The surface this binder covers is the edge of a β-strand, together with nearby loops and the start of a helix, on a universal stress protein family protein from Micromonosporaceae. It offers backbone groups for hydrogen bonding and a hydrophobic patch ringed by charges.

The target sequence is: MRTPSSASPIGADALAGTVRALLRARRPSGGDLLISEHGLLVPGLGPGNPGDPVVAAIDDDENPRPILRYAAGEALRLRVPLRAVHVWIRRAPRDGARFRRHDRMSDADQLLSQVLYDHLSAAEADAAEREILCGDTPVPALVELSRSAGLIVLAARAPGGRGDAVGSTAGGLVGRTYCPLAVLTPAEPAG

We begin with this 65-residue minibinder: IRYSEEALVVRMEQLIEDIKNGNKKALKELKKALKMAEEKAKESEKNRKIYRKYIRKYEKILKES

Predicted complex (target, then binder):
């Protein structure tokens, strides 16, 4: 059954319009996105290579559970590895800032381990791959990774972001990754 | 765990700085990171140059301690 808009999570239909506009602007002759109960499935430049992992793209300032749950389910269904990925962002300290949450590469490593074991079963977390990328912004690193991923899963919006606009990472990836994207809508506000 | 080549460089630089500041436990972690760099060196000339740079730094640290 196709995913009718009336069954969508909060905000998915509004977000679909924004993402579709980006996709068509960047890939005018490419395929269209699909709407599901979890979010949007956005085509890549290609379909992703068979056997390549499902990537859960984890940011340090968001709830990783919906991303991990969806990615783990897809990895199981497709019989491919789950890989949790975080992009460590290189930034100079700002005036007045005491600390970034993520000043050290070792903190990114610990983040991935912690989120896997907090949100997946021990067996799933033990089996999952972990990868840390680095860049000035997340988009170029994730574009390069998409050449060896079957699917990249991430949140549609920045945590605490304003309005209904797509987050900068998801917005930067639409129409630019080799593999498809699953762009998940946020959890209900009761959270 | 995997690190992209750029992430691994950052990790090794941070570990080297920790050692310079007196954190001797970072030496063990640097050795582990160098093993990863050695594996990446099999993949490209760029990664081989990275490995050679950091193995030389590691050997210098060992000689001075």
């Amino acid at each position: 059954m196709r995913t009718p808009s009336s069954a969508s999570p909060i905000g998915a239909d509004a977000l679909a319009g924004t993402v579709r506009a980006l996709l068509r602007a960047r890939r005018p002759s490419g395929g269209d996105l699909l709407i599901s109960e979890h979010g949007l499935l956005v085509p890549g430049l290609g379909p992703g290579n068979p056997g390549d992992p499902v990537v859960a793209a984890i940011d340090d300032d968001e709830n990783p559970r919906p991303i991990l749950r969806y990615a783990a389910g897809e990895a199981l269904r497709l019989r491919v590895p789950l890989r949790a990925v975080h992009v460590w962002i290189r930034r100079a300290p700002r005036d007045g800032a005491r600390f970034r949450r993520h000043d050290r590469m070792s903190d990114a490593d610990q983040l991935l381990s912690q989120v896997l074991y907090d949100h997946l079963s021990a067996a799933e977390a033990d089996a999952a791959e972990r990868e840390i990328l680095c860049g000035d912004t997340p988009v170029p690193a994730l574009v390069e990774l998409s050449r060896s991923a079957g699917l990249i899963v991430l949140a549609a919006r920045a945590p605490g972001g304003r309005g209904d606009a797509v987050g900068s990472t998801a917005g930067g990836l639409v129409g630019r990754t080799y593999c498809p994207l699953a762009v998940l809508t946020p959890a209900e506000p009761a959270g | 765990i995997r690190y992209s080549e750029e992430a691994l460089v950052v990790r090794m630089e941070q570990l080297i700085e920790d050692i310079k500041n007196g954190n001797k436990k970072a030496l063990k972690e640097l050795k582990k990171a160098l093993k990863m760099a050695e594996e990446k060196a099999k993949e490209s000339e760029k990664n081989r140059k990275i490995y050679r740079k950091y193995i030389r730094k590691y050997e210098k640290i060992l000689k001075e301690s």

Every structure and effect here comes from computer prediction, and none has been confirmed by experiment.

The binder's Arg2 and Ser4 pair with the backbone of target Arg130 and Ile132. Its first helix then crosses target Met105 and Trp88 and reaches Arg104. Each variant is made from the best design so far, the parent, and compared with it.

Might the E6A, V10I, Q14E variant be expected to bind the target more poorly? Yes, poorer binding is expected. Ala6 gives up the salt bridge that Glu6 makes with target Arg90. Ile10 adds target Arg90 and Cys134 to valine's contacts, and Glu14 adds packing on Met105. The lost bridge may outweigh these gains, but we cannot separate the three edits.

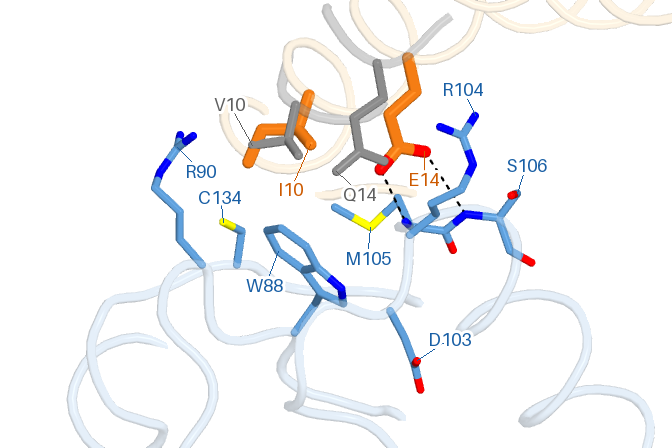
V10I and Q14E beside target Trp88, Arg90, Arg104 and Met105, with old side chains gray, new ones orange and target residues blue. Here and below, any dashes link polar atoms that lie close in one sampled model; the description keeps to bonds found in a majority of the models.

Does the E6R, Q14E, N47G variant lose predicted affinity for the target? No, it gains affinity in the model. Arg6 trades the bridge to target Arg90 for one to Asp136. Glu14 hydrogen bonds to the backbone of both Met105 and Ser106, where glutamine bonds only to Met105. Binder Ser4 gains a bond to the Cys134 backbone, while Ile1 loses touch with Ile132. Position 47, in the third helix, has no stable target contact either way. No single edit can claim the gain, and all three pass into the new parent.

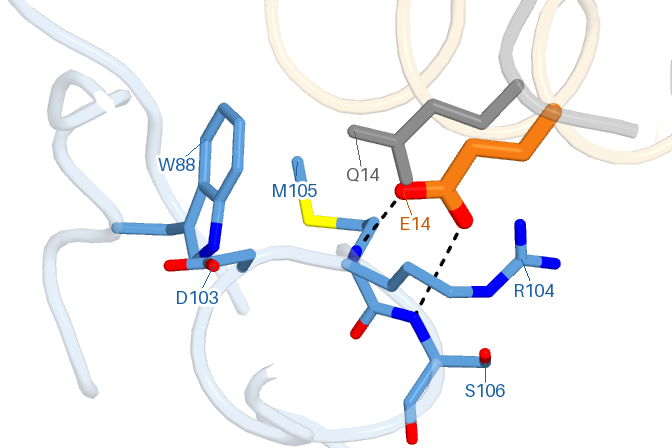
Q14E with target Arg104, Met105 and Ser106.

Answer with up, down, or flat: how does V10Y affect predicted binding? Down. Valine sits against target Trp88 and Met105. Tyrosine keeps Trp88 and reaches Arg90 and Cys134, but leaves Met105. A compact side chain probably fits this hydrophobic spot better than a long ring.

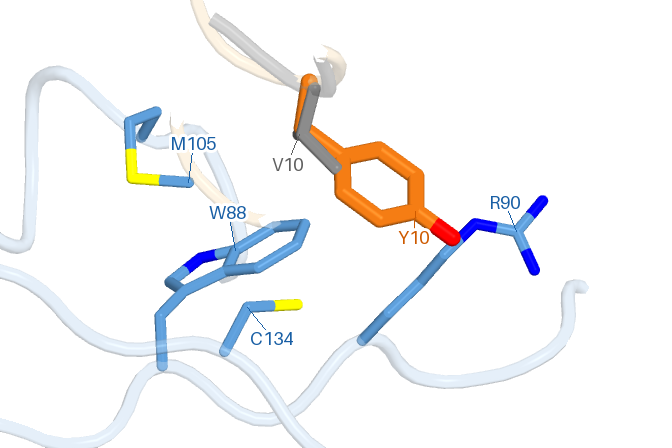
V10Y among target Trp88, Arg90, Met105 and Cys134.

Might the R6F, E14D, D18Y variant be expected to bind more poorly? Yes, much more poorly. Phe6 has no bridge to target Asp136. Asp14, one carbon shorter than glutamate, loses both backbone bonds and touches His102 instead. Tyr18 swaps a salt bridge with Arg104 for packing on Met105. Binder Ser4 also loses its bond to Cys134, so polar links fail along much of the interface.

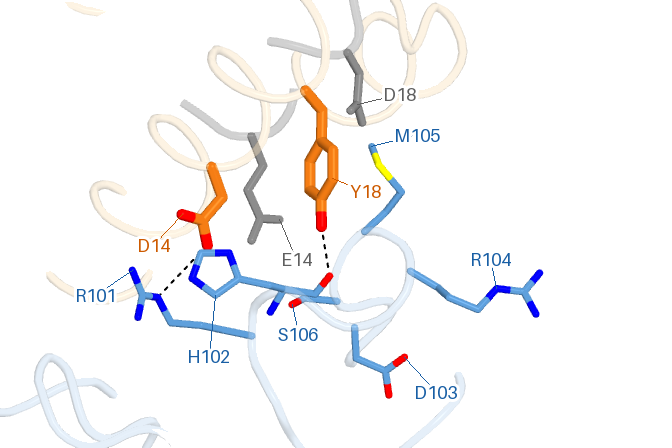
E14D and D18Y near target His102, Arg104, Met105 and Ser106.

Does the Y3I, R6I, V10N variant lose computed affinity? Yes, a great deal. No reliable bound arrangement emerges, so we must reason from the parent. There, Tyr3 and Val10 both rest on target Met105. Shrinking one and making the other polar could weaken that cluster, and isoleucine cannot replace Arg6's charge.

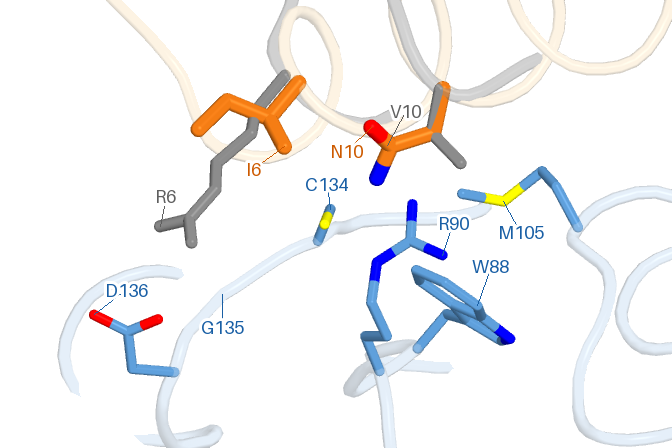
V10N and R6I laid onto the parent's pose, near target Trp88, Met105 and Asp136.

Up, down, or flat: what does S4A do to expected binding? Down, sharply, and the binder can no longer be placed with confidence. In the parent, Ser4 pairs with the backbone of target Ile132, touches Leu133 and hydrogen bonds to the Cys134 backbone. Alanine could still pair through its main chain but has no hydroxyl, which suggests that this small group helps fasten the binder to the strand.

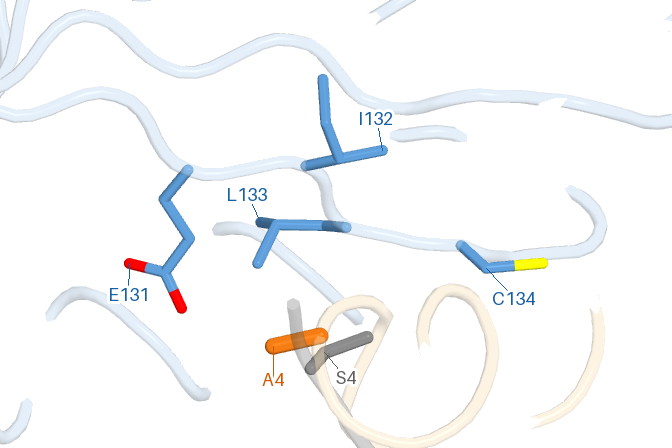
S4A laid onto the parent's pose, beside target Ile132, Leu133 and Cys134.

Might the E14A variant be expected to bind more poorly? Yes, far more poorly, with no trustworthy complex to inspect. Glu14 lies against target Arg104 and bonds to the backbone of Met105 and Ser106. A carboxylate suits the exposed backbone NH groups at the start of a helix, and a methyl group presumably leaves that anchor unmade.

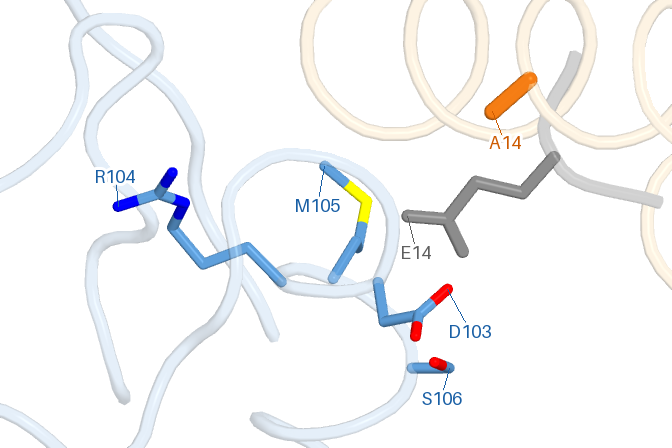
E14A facing target Arg104, Met105 and Ser106.

Does the I1L, Y3A, A7V variant lose affinity in the model? Yes, heavily, and its position on the target becomes uncertain. Leu1 reshapes a side chain that rests on target Asp109 and Arg130. Ala3 removes the ring covering Met105 and Ile132, while Val7 adds bulk where alanine meets Met105, Ile132 and Leu133. Any of these could spoil the fit.

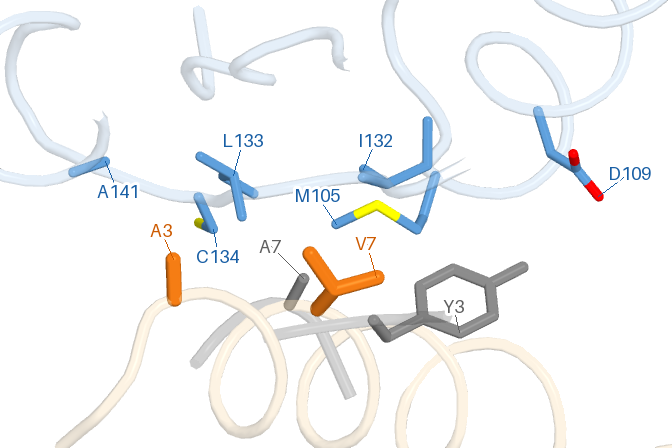
Y3A and A7V laid onto the parent's pose, near target Met105, Ile132 and Leu133.

Up, down, or flat: how does R11L affect predicted binding? Up. Arg11 only grazes target Met105 and Ser106, whereas leucine settles against both, and binder Glu14 gains a further hydrogen bond to Ser106. A hydrophobic side chain of this size seems to suit the methionine better than a long, charged one. R11L joins the parent.

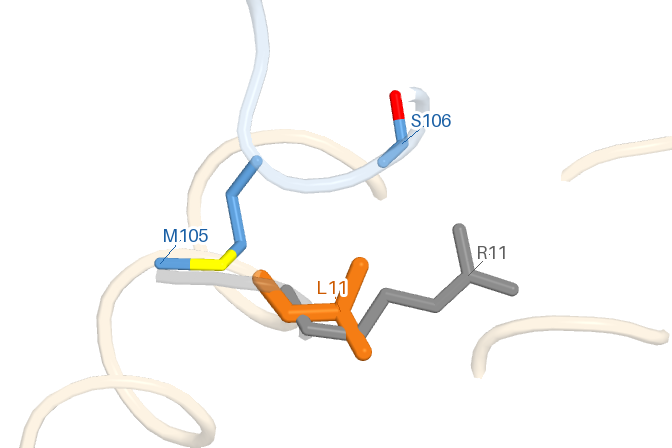
R11L beside target Met105 and Ser106.

Might the A7F, V10D, E14Q variant be expected to bind more poorly? Yes, by a wide margin, and the model finds no dependable placement. Phe7 brings a ring into alanine's close contact with the target strand. Asp10 puts charge where valine meets target Trp88 and Met105, and Gln14 removes the charge facing the Met105 and Ser106 backbone. Each is a plausible cause.

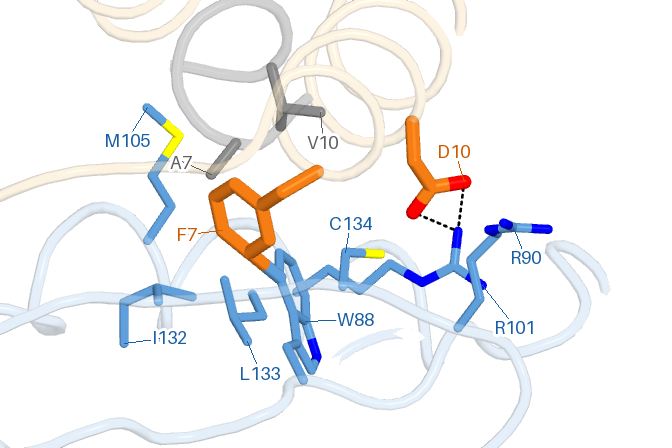
A7F and V10D near target Trp88, Met105, Ile132 and Leu133.

Does the A7V variant lose predicted affinity? Yes, severely, again without a credible bound structure. Here the edit stands alone. Ala7 nestles against target Met105, Ile132 and Leu133, and there is probably no room for two more methyl groups. Valine is also less favorable in a helix. Crowding would fit both earlier variants that enlarge this position.

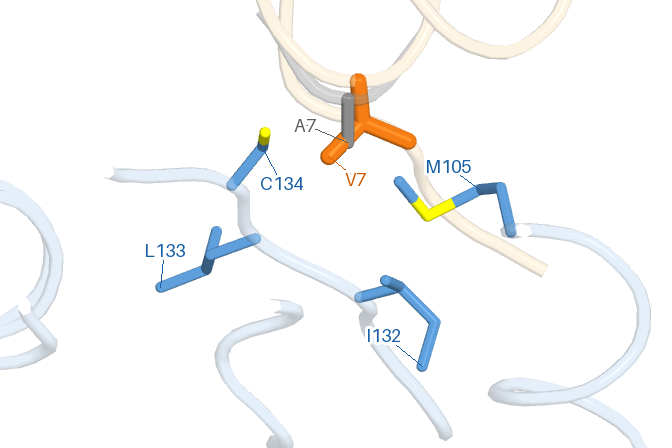
A7V against target Met105, Ile132 and Leu133.

Up, down, or flat: where does the I1T, R2A, L11F variant take expected binding? Far down. Thr1 and binder Tyr3 both gain hydrogen bonds to target Asp109. Ala2 keeps the backbone pairing but loses the salt bridge to Glu129 and the contact with Arg83. Phe11 touches Met105 but not Ser106, and binder Glu14 loses both its bonds to Ser106. The new bonds apparently do not cover these losses.

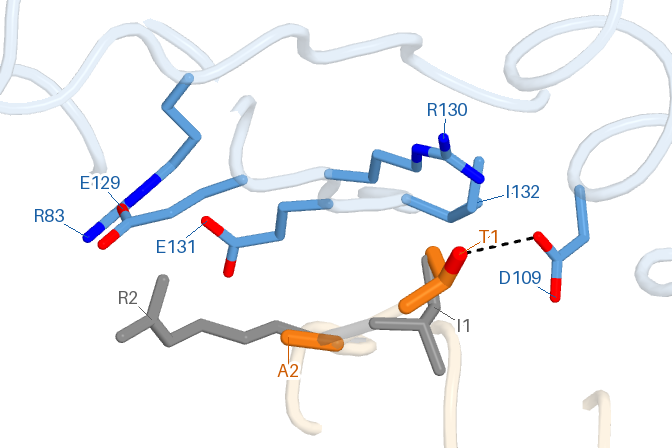
R2A and I1T with target Arg83, Asp109, Glu129 and Arg130.

Might the I1R variant be expected to bind more poorly? Yes, much poorer binding is expected. Isoleucine lies against target Asp109 and Arg130, but arginine only brushes them and forms no salt bridge. Binder Tyr3 gains a bond to Asp109, yet Leu11 comes off Met105 and Ser106, and Glu14 loses one bond to Ser106. Such distant changes suggest that Ile1 helps set how the whole helix sits.

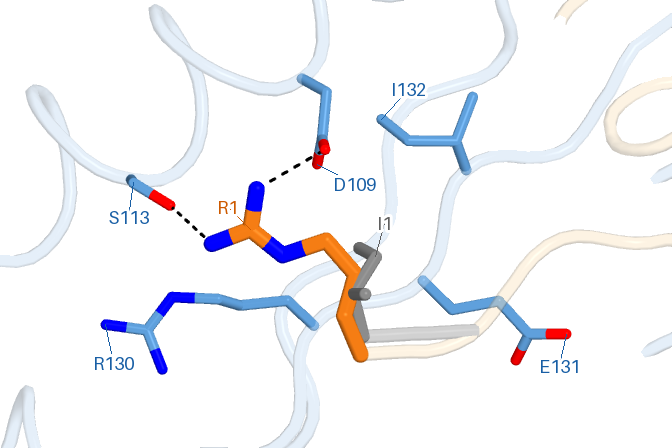
I1R near target Asp109 and Arg130.

Does the I1D, V10I, L11V variant lose computed affinity? Yes, the loss is large, and the model cannot settle on a complex. Asp1 would bring a negative charge close to target Asp109, Ile10 adds bulk by Trp88, and Val11 shortens the reach toward Met105 and Ser106. We cannot tell which matters most.

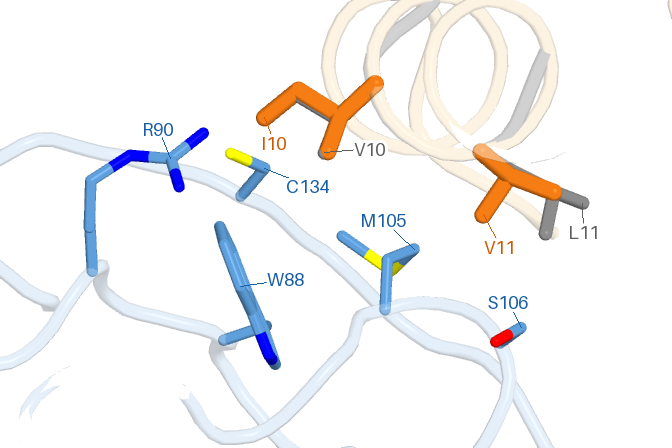
V10I and L11V laid onto the parent's pose, near target Trp88, Met105 and Ser106.

Up, down, or flat: how does the I1K, R2D, R6L variant affect predicted binding? Steeply down, with no convincing placement. Asp2 might suit target Arg83, but it would face Glu129, Arg2's bridge partner, with a like charge. Lys1 replaces isoleucine's packing with a flexible, charged chain, and Leu6 cannot bridge to Asp136. The blame may be shared.

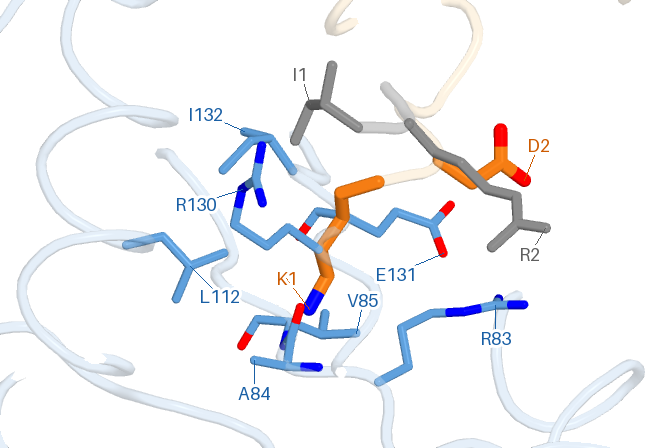
R2D and I1K laid onto the parent's pose, near target Arg83, Arg130 and Glu131.

Might the R6K variant be expected to bind more poorly? No; binding should be similar, and the parent stays. Lysine keeps the contact with target Cys134 but loses Gly135 and the salt bridge to Asp136. That bridge therefore looks dispensable, at least while the position remains long and positively charged.

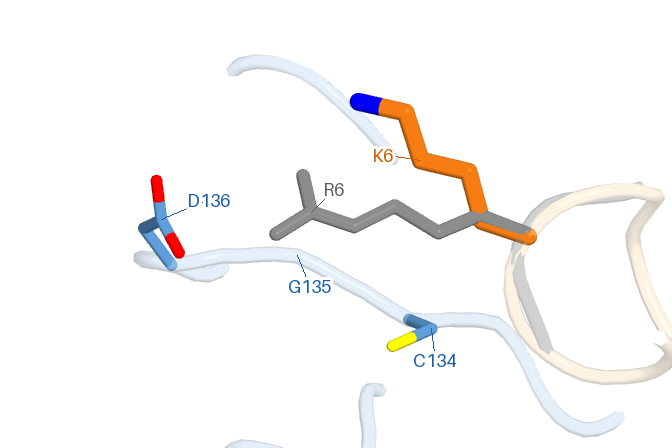
R6K beside target Cys134, Gly135 and Asp136.

The best design overall carries E6R, R11L, Q14E and N47G. It has a confidently modelled interface and is predicted to bind far better than the starting design.

Its sequence is: IRYSERALVVLMEELIEDIKNGNKKALKELKKALKMAEEKAKESEKGRKIYRKYIRKYEKILKES

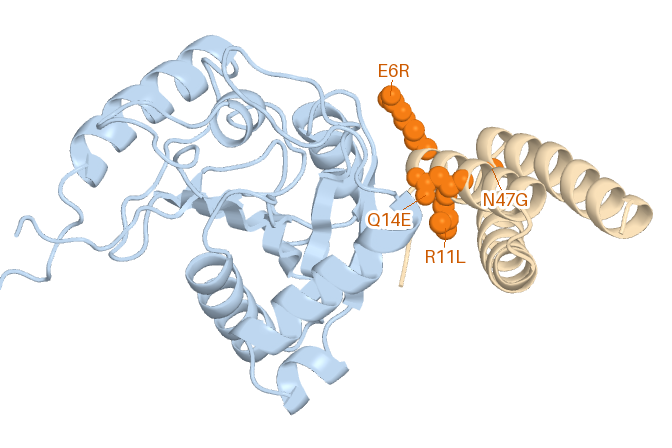
The whole final complex, with the target pale blue, the binder pale orange and side chains that differ from the start as orange spheres.

So what does this target want from a binder? The predictions favor backbone pairing with target Arg130 and Ile132, backed by a serine at binder position 4 that bonds to Cys134. Around target Met105 they favor closely sized nonpolar side chains: alanine at 7, valine at 10 and leucine at 11. They also favor isoleucine at 1 against Asp109 and Arg130, and glutamate at 14 reaching the Met105 and Ser106 backbone. Position 6 does about equally well with arginine or lysine.

Binder Arg2 bridging to Glu129, Tyr3 covering Met105 and Ile132, and Asp18 bridging to Arg104 seem worth keeping, though they change only alongside other edits. The predictions argue against bulk at 7, a large ring at 10, arginine at 1 or 11, and stripping the hydrogen-bonding group from 4 or 14.